# Designing a minibinder against a DUF4912 domain-containing protein

The target is a DUF4912 domain-containing protein from Bacillales.

Target sequence: MKAKPKRRTSKTDVEGPNIRVAWNDTQSLTASWEIDQRHKEAIEQRFAIPVSELPFVIRLYDVTDRMIKNDGLDTYVDFDINFQAANWLLYGIESTRRYCVELGVRMVDGRYYSLKRSDQILPFAG

Starting minibinder: MKKLTKKERKIALKAAKSFYKEYSEALSKEPDGSVEIMQVSFMDGPMFEIILEKVGDDVILRYREV

None of these binders was made or tested, so every structure and outcome is a prediction.

## The first strand and the helix

Round 1 tried E36R, which scored level with the reference, the best design so far (here, the starting one). Glu36, on the binder's first strand, only grazed target Ala86, and arginine found no steady partner. Binder Ile37 lost its backbone hydrogen bond to Ala86 at no apparent cost.

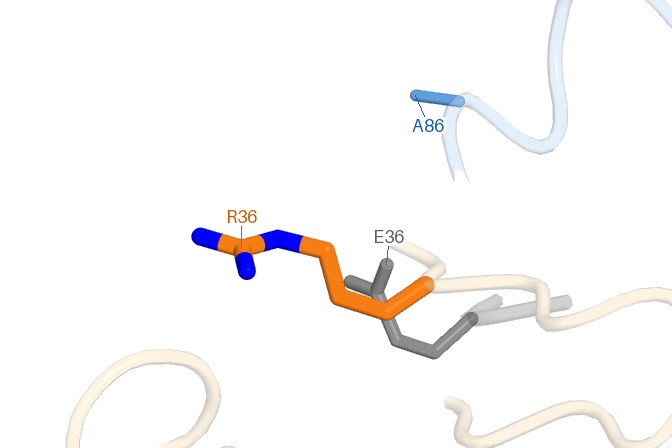
E36R beside target Ala86, with the old side chain gray, the new one orange and the target blue. Dashes in these pictures mark polar contacts in a single prediction; the discussion ignores those that don't recur across predictions.

In round 2, S41A also tied. Alanine gave up the serine's hydrogen bond to target Trp88, but still touched Phe79 and Trp88 and kept the backbone pairing with Leu89 and Tyr91. The hydroxyl appeared dispensable.

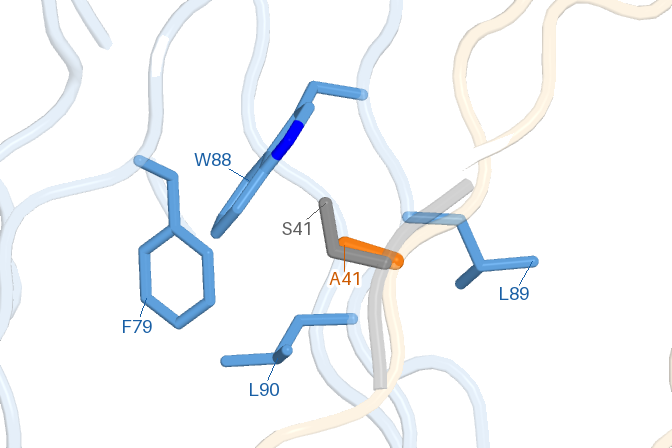
S41A with target Phe79, Trp88, Leu89 and Leu90.

I11Y, in round 3, made no real difference. On the binder's helix, Ile11 had rested against target Tyr91. Tyrosine kept that contact, reached Leu89 and hydrogen-bonded to Asn24 and Ser28, while binder Lys14 gained a salt bridge to target Asp25. The extra contacts brought no predicted benefit, and Ile11 stayed.

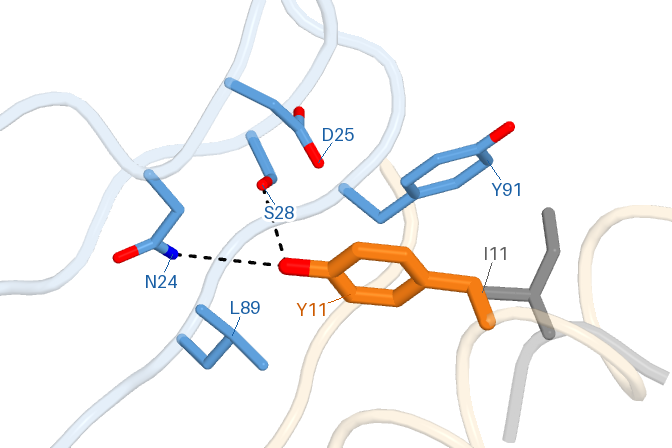
I11Y with target Asn24, Asp25, Ser28, Leu89 and Tyr91.

## The strand pairing and the loop beyond it

Round 4 combined M43R/M47K and scored far below the reference. Met43, in the binder's loop, had nestled among target Leu60, Leu90, Gly92 and Ile93; arginine retained only Gly92 and the backbone bond to Tyr91. On the second strand, Lys47 hardly reached target Asp80, where methionine had packed. Putting a charge into a greasy patch is a plausible cause, though the mutations were not separated.

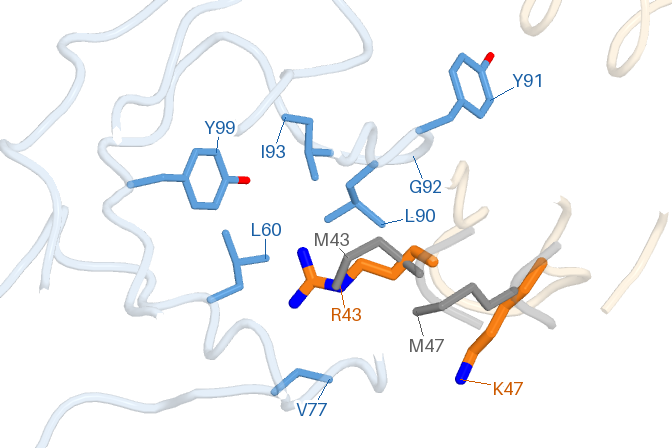
M43R/M47K with target residues including Leu60, Leu90, Gly92 and Ile93.

A15G/E36D/I37T fell far below the reference in round 5. Gly15 traded a faint touch on target Leu89 for a backbone hydrogen bond to Tyr91, and Asp36 had no steady contact. Thr37 stayed against target Ala85 but lost the backbone bond to Ala86, as had happened harmlessly in round 1. The contacts explain little, though glycine may have destabilized the helix.

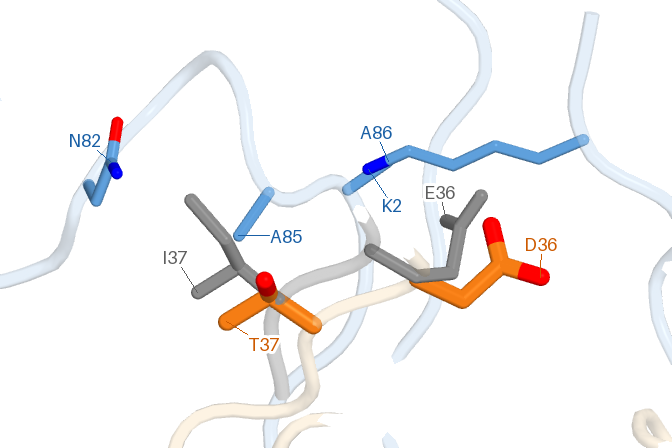
I37T and E36D with target Lys2, Asn82, Ala85 and Ala86.

Round 6, M38P/S41T/M43A, also scored far lower. The complex could not be modelled with confidence, so the new contacts are unknown. Proline can disrupt a strand, and alanine would leave Met43's hydrophobic patch largely empty, but neither can be singled out.

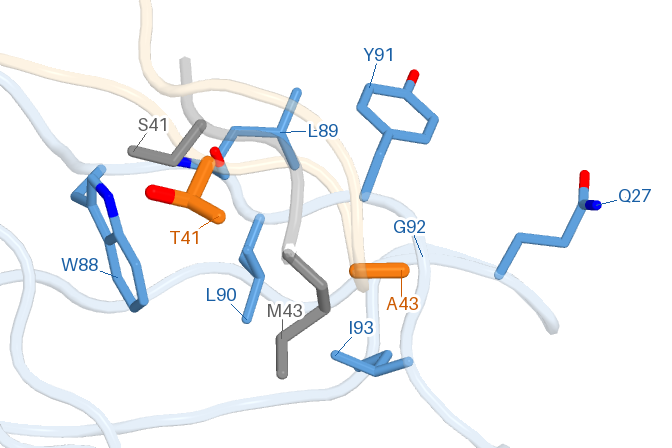
S41T and M43A laid onto the earlier design's pose, with target residues including Trp88, Leu90 and Ile93.

## Around target Asp80 and Asn82

In round 7, M47Q scored above the reference and replaced it. Methionine had simply leaned on target Asp80, whereas glutamine hydrogen-bonded to its backbone. Binder Gln39 also shifted its packing from target Asn82 to Trp88. A neutral amide of similar length probably suited this polar edge better.

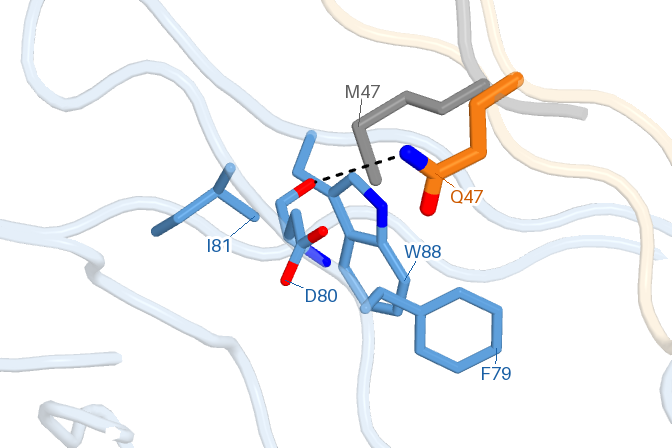
M47Q with target Phe79, Asp80, Ile81 and Trp88.

M38T/Q39Y/S41Y, in round 8, landed far below the new reference. Thr38 gained hydrogen bonds to target Asn87. Tyr39 reached Ala85 but lacked glutamine's bond to the Asp80 backbone, and Tyr41 reached Leu90 but lacked serine's bond to Trp88. Binder Glu49 also let go of target Asn82. The bulky rings may have crowded the paired strands.

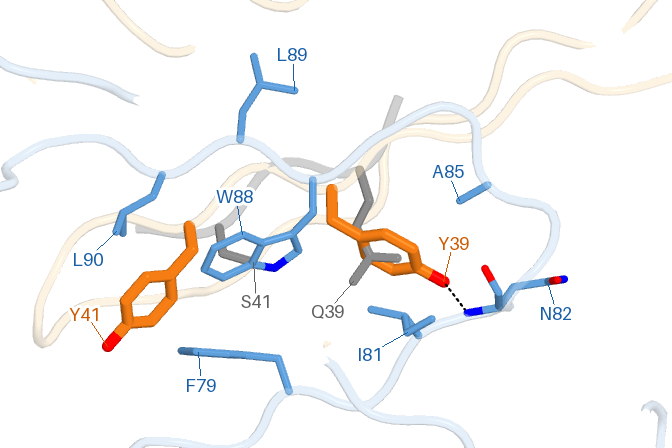
Q39Y and S41Y with target residues including Phe79, Ile81, Trp88 and Leu90.

Round 9 introduced Y23W/Q39I/E49S, which scored below the reference. On the helix, Trp23 lost the tyrosine's contacts with target Ala86 and Asn87. Ile39 still packed against Ile81 and Trp88, but could not reproduce glutamine's side-chain bonds to the Asp80 and Asn82 backbone, and its pairing with Asn87 lapsed. Ser49 no longer reached Asn82. Together, these losses probably weakened the polar network.

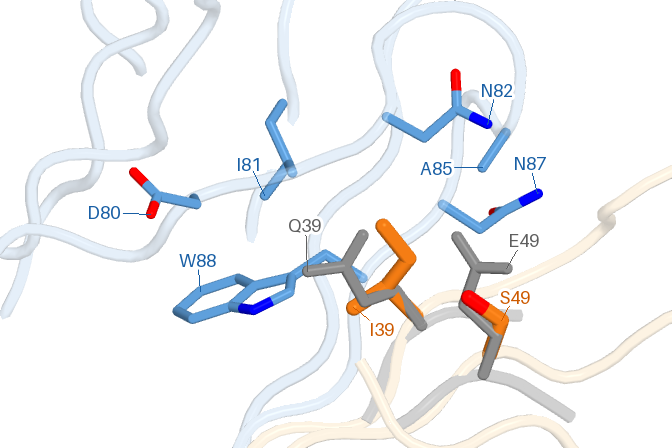
Q39I and E49S with target residues including Asp80, Ile81, Asn82 and Trp88.

With Q47R/E49N, round 10 came in far below the reference. Arg47 kept the bond to the backbone of target Asp80 and added a salt bridge to its side chain. The shorter Asn49 lost target Asn82, and binder Ile37 came away from target Ala85 and Ala86. Whichever mutation was responsible, the salt bridge did not compensate.

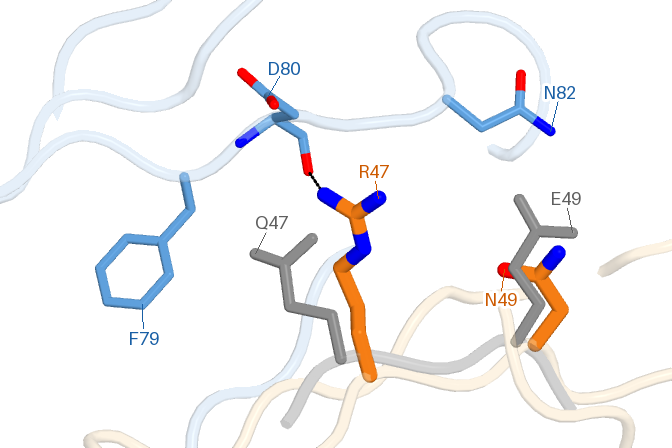
Q47R/E49N with target Phe79, Asp80 and Asn82.

## Along the first strand and its neighbors

Round 11 tested E36D alone, and it scored even with the reference. A glancing contact with target Ala86 became an equally faint one with Lys2. This suggests that round 5's drop involved A15G, I37T or the combination.

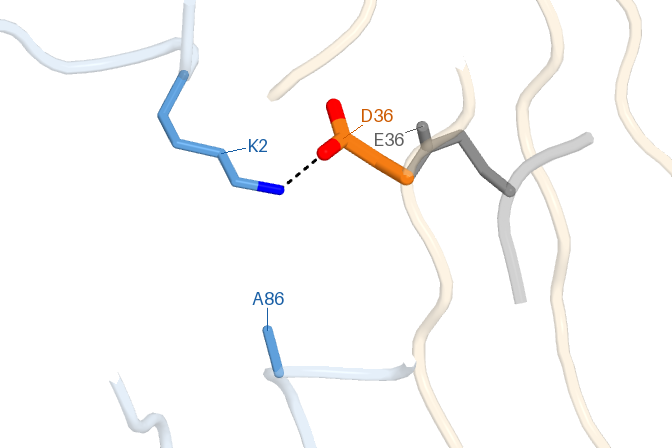
E36D with target Lys2 and Ala86.

I37L/Q39N/M43V scored far beneath the reference in round 12. Leu37 still touched target Ala85 but lost the Ala86 backbone bond. Asn39 kept its bond to the Asn82 backbone and exchanged the one to Asp80 for bonds to Ala85 and Asn87. Val43 met Leu90 and Gly92, as methionine did in this reference. So much survived that the size of the drop is hard to explain, though shorter side chains at 39 and 43 may have fitted less snugly.

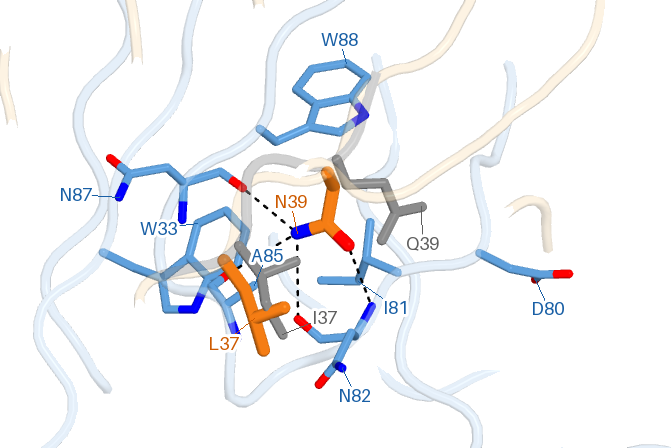
Q39N and I37L with target residues including Asp80, Asn82, Ala85 and Asn87.

Round 13 paired I11K/M38L, scored above the reference and was carried forward. Lys11 still lay against target Tyr91 and added a hydrogen bond to it through the binder's backbone. Where Met38 had only brushed target Asn87 and Leu89, leucine packed against both and Trp88 too. That closer fit may explain the gain, although Lys11 could have contributed. Binder Ile37 again lost its bond to target Ala86.

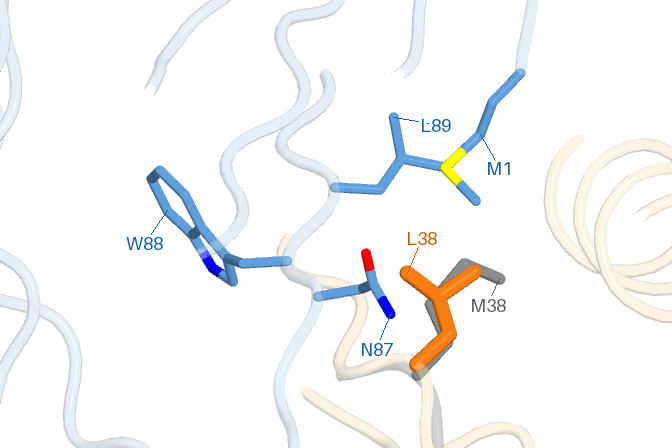
M38L with target Met1, Asn87, Trp88 and Leu89.

In round 14, E8Q/Y23N/F48M rose above that design and became the reference. None of the new side chains steadily touched the target, and Asn23 gave up tyrosine's hydrogen bond to target Asn87. Elsewhere, binder Ile37 gained a backbone hydrogen bond to Asn87, Val40 met Leu89, and Met43 reached Leu60 while leaving Phe79. Binder Lys11 lost its bond to Tyr91. The benefit was presumably indirect, perhaps from the binder settling differently.

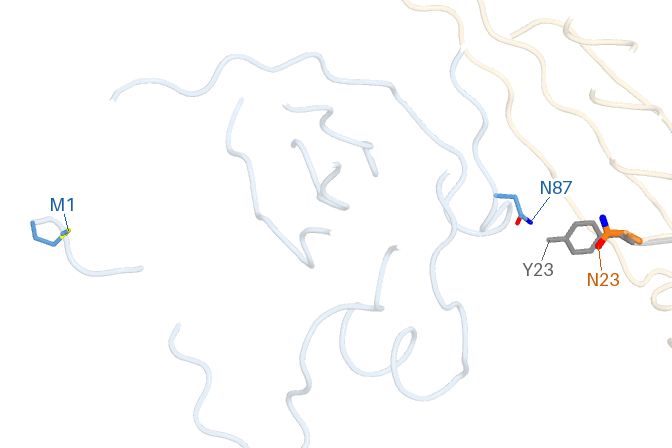
Y23N with target Met1 and Asn87.

## The periphery and the pocket by target Trp88

Round 15, K3P/E36Q/D58K, scored about the same as the reference. Binder positions 3 and 58 had no steady target contact before or after, and Gln36 lost only a faint touch on target Asn87. The mutations were not kept.

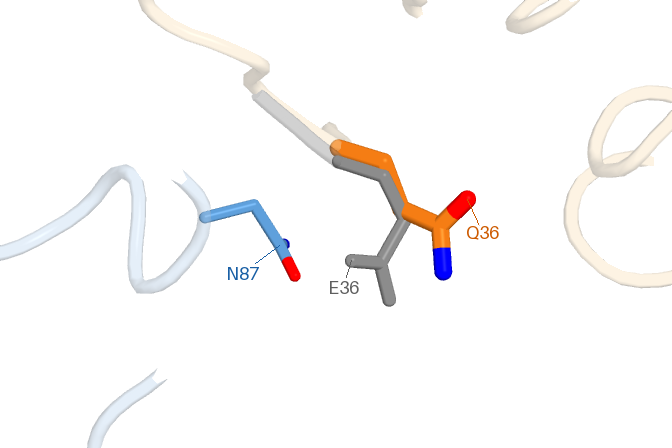
E36Q beside target Asn87.

Y63H left the standing unchanged in round 16. Neither side chain at this position on the binder's third strand engaged the target. Binder Gln39 stopped packing on target Trp88, without evident cost.

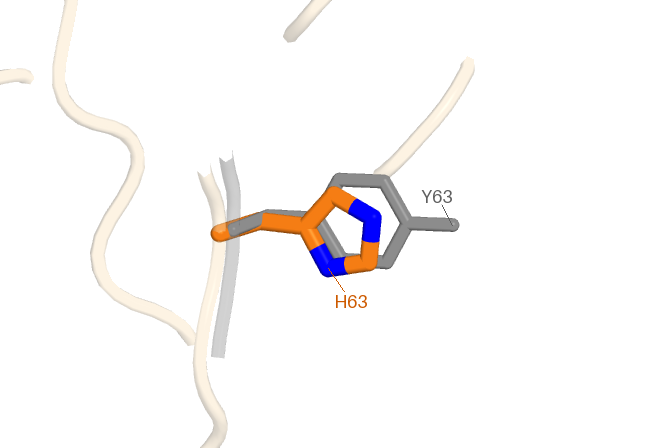
Y63H, with no target residue near enough to be drawn.

In round 17, S41L scored below the reference. Leucine kept the backbone pairing and the contacts with target Phe79 and Trp88, added Leu90 and dropped the hydrogen bond to Trp88. Meanwhile, binder Met43 lost target Leu90 and Ile93, and binder Gln39 lost its bond to the Asp80 backbone. Since alanine had managed without the hydroxyl, the likelier problem was bulk displacing these neighbors.

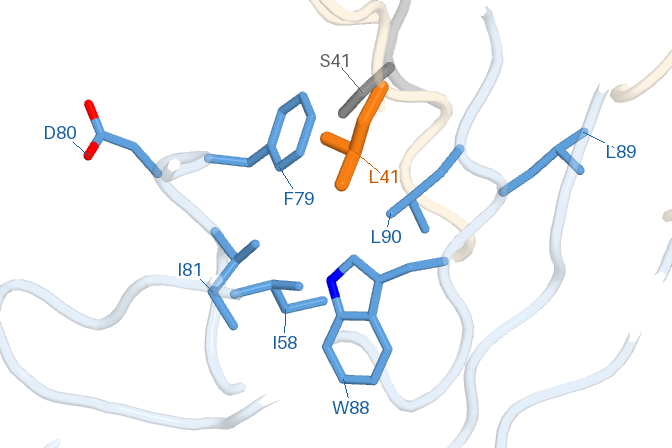
S41L with target residues including Phe79, Asp80, Trp88 and Leu90.

## What this target wants

The best design came from round 14 and carried E8Q/I11K/Y23N/M38L/M47Q/F48M. It scored far above the start, with a confidently predicted interface.

Final minibinder: MKKLTKKQRKKALKAAKSFYKENSEALSKEPDGSVEILQVSFMDGPQMEIILEKVGDDVILRYREV

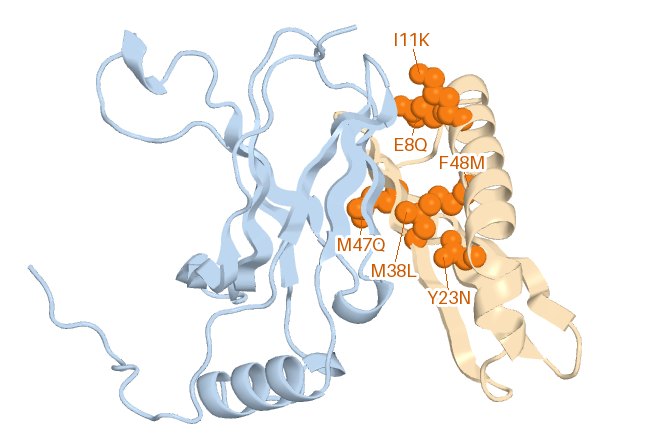
The final complex, with the target pale blue, the binder pale orange and the side chains changed from the start as orange spheres.

The predictions favor a binder strand that pairs with the target's own, with positions 39, 41 and 43 making backbone bonds to target Asn87, Leu89 and Tyr91. Hydrophobic side chains flank that pairing: binder Ile37 on target Gln84 and Ala85, Leu38 on Asn87 and Trp88, Val40 on Leu89 and Tyr91, and Phe42 on Tyr91. Helix position 11 also covers Tyr91, and isoleucine, tyrosine and lysine all served there.

Binder position 41 is best kept small, as serine or alanine. The models also favor keeping Gln39 to bond with the backbone of target Asp80 and Asn82, Glu49 to reach Asn82, and Met43 to fill the patch around Leu60, Leu90 and Ile93. Every replacement at 39, 43 or 49 scored lower, though always alongside other mutations. At 47, glutamine beat methionine, even if its Asp80 bond was not among the final design's main contacts.

The predictions argue against bulk at 41 and, less directly, against proline in the pairing strand, glycine at helix position 15 and positive charges at 43 or 47. Binder positions 3, 36, 58 and 63 tolerated the mutations tried but offered no gain.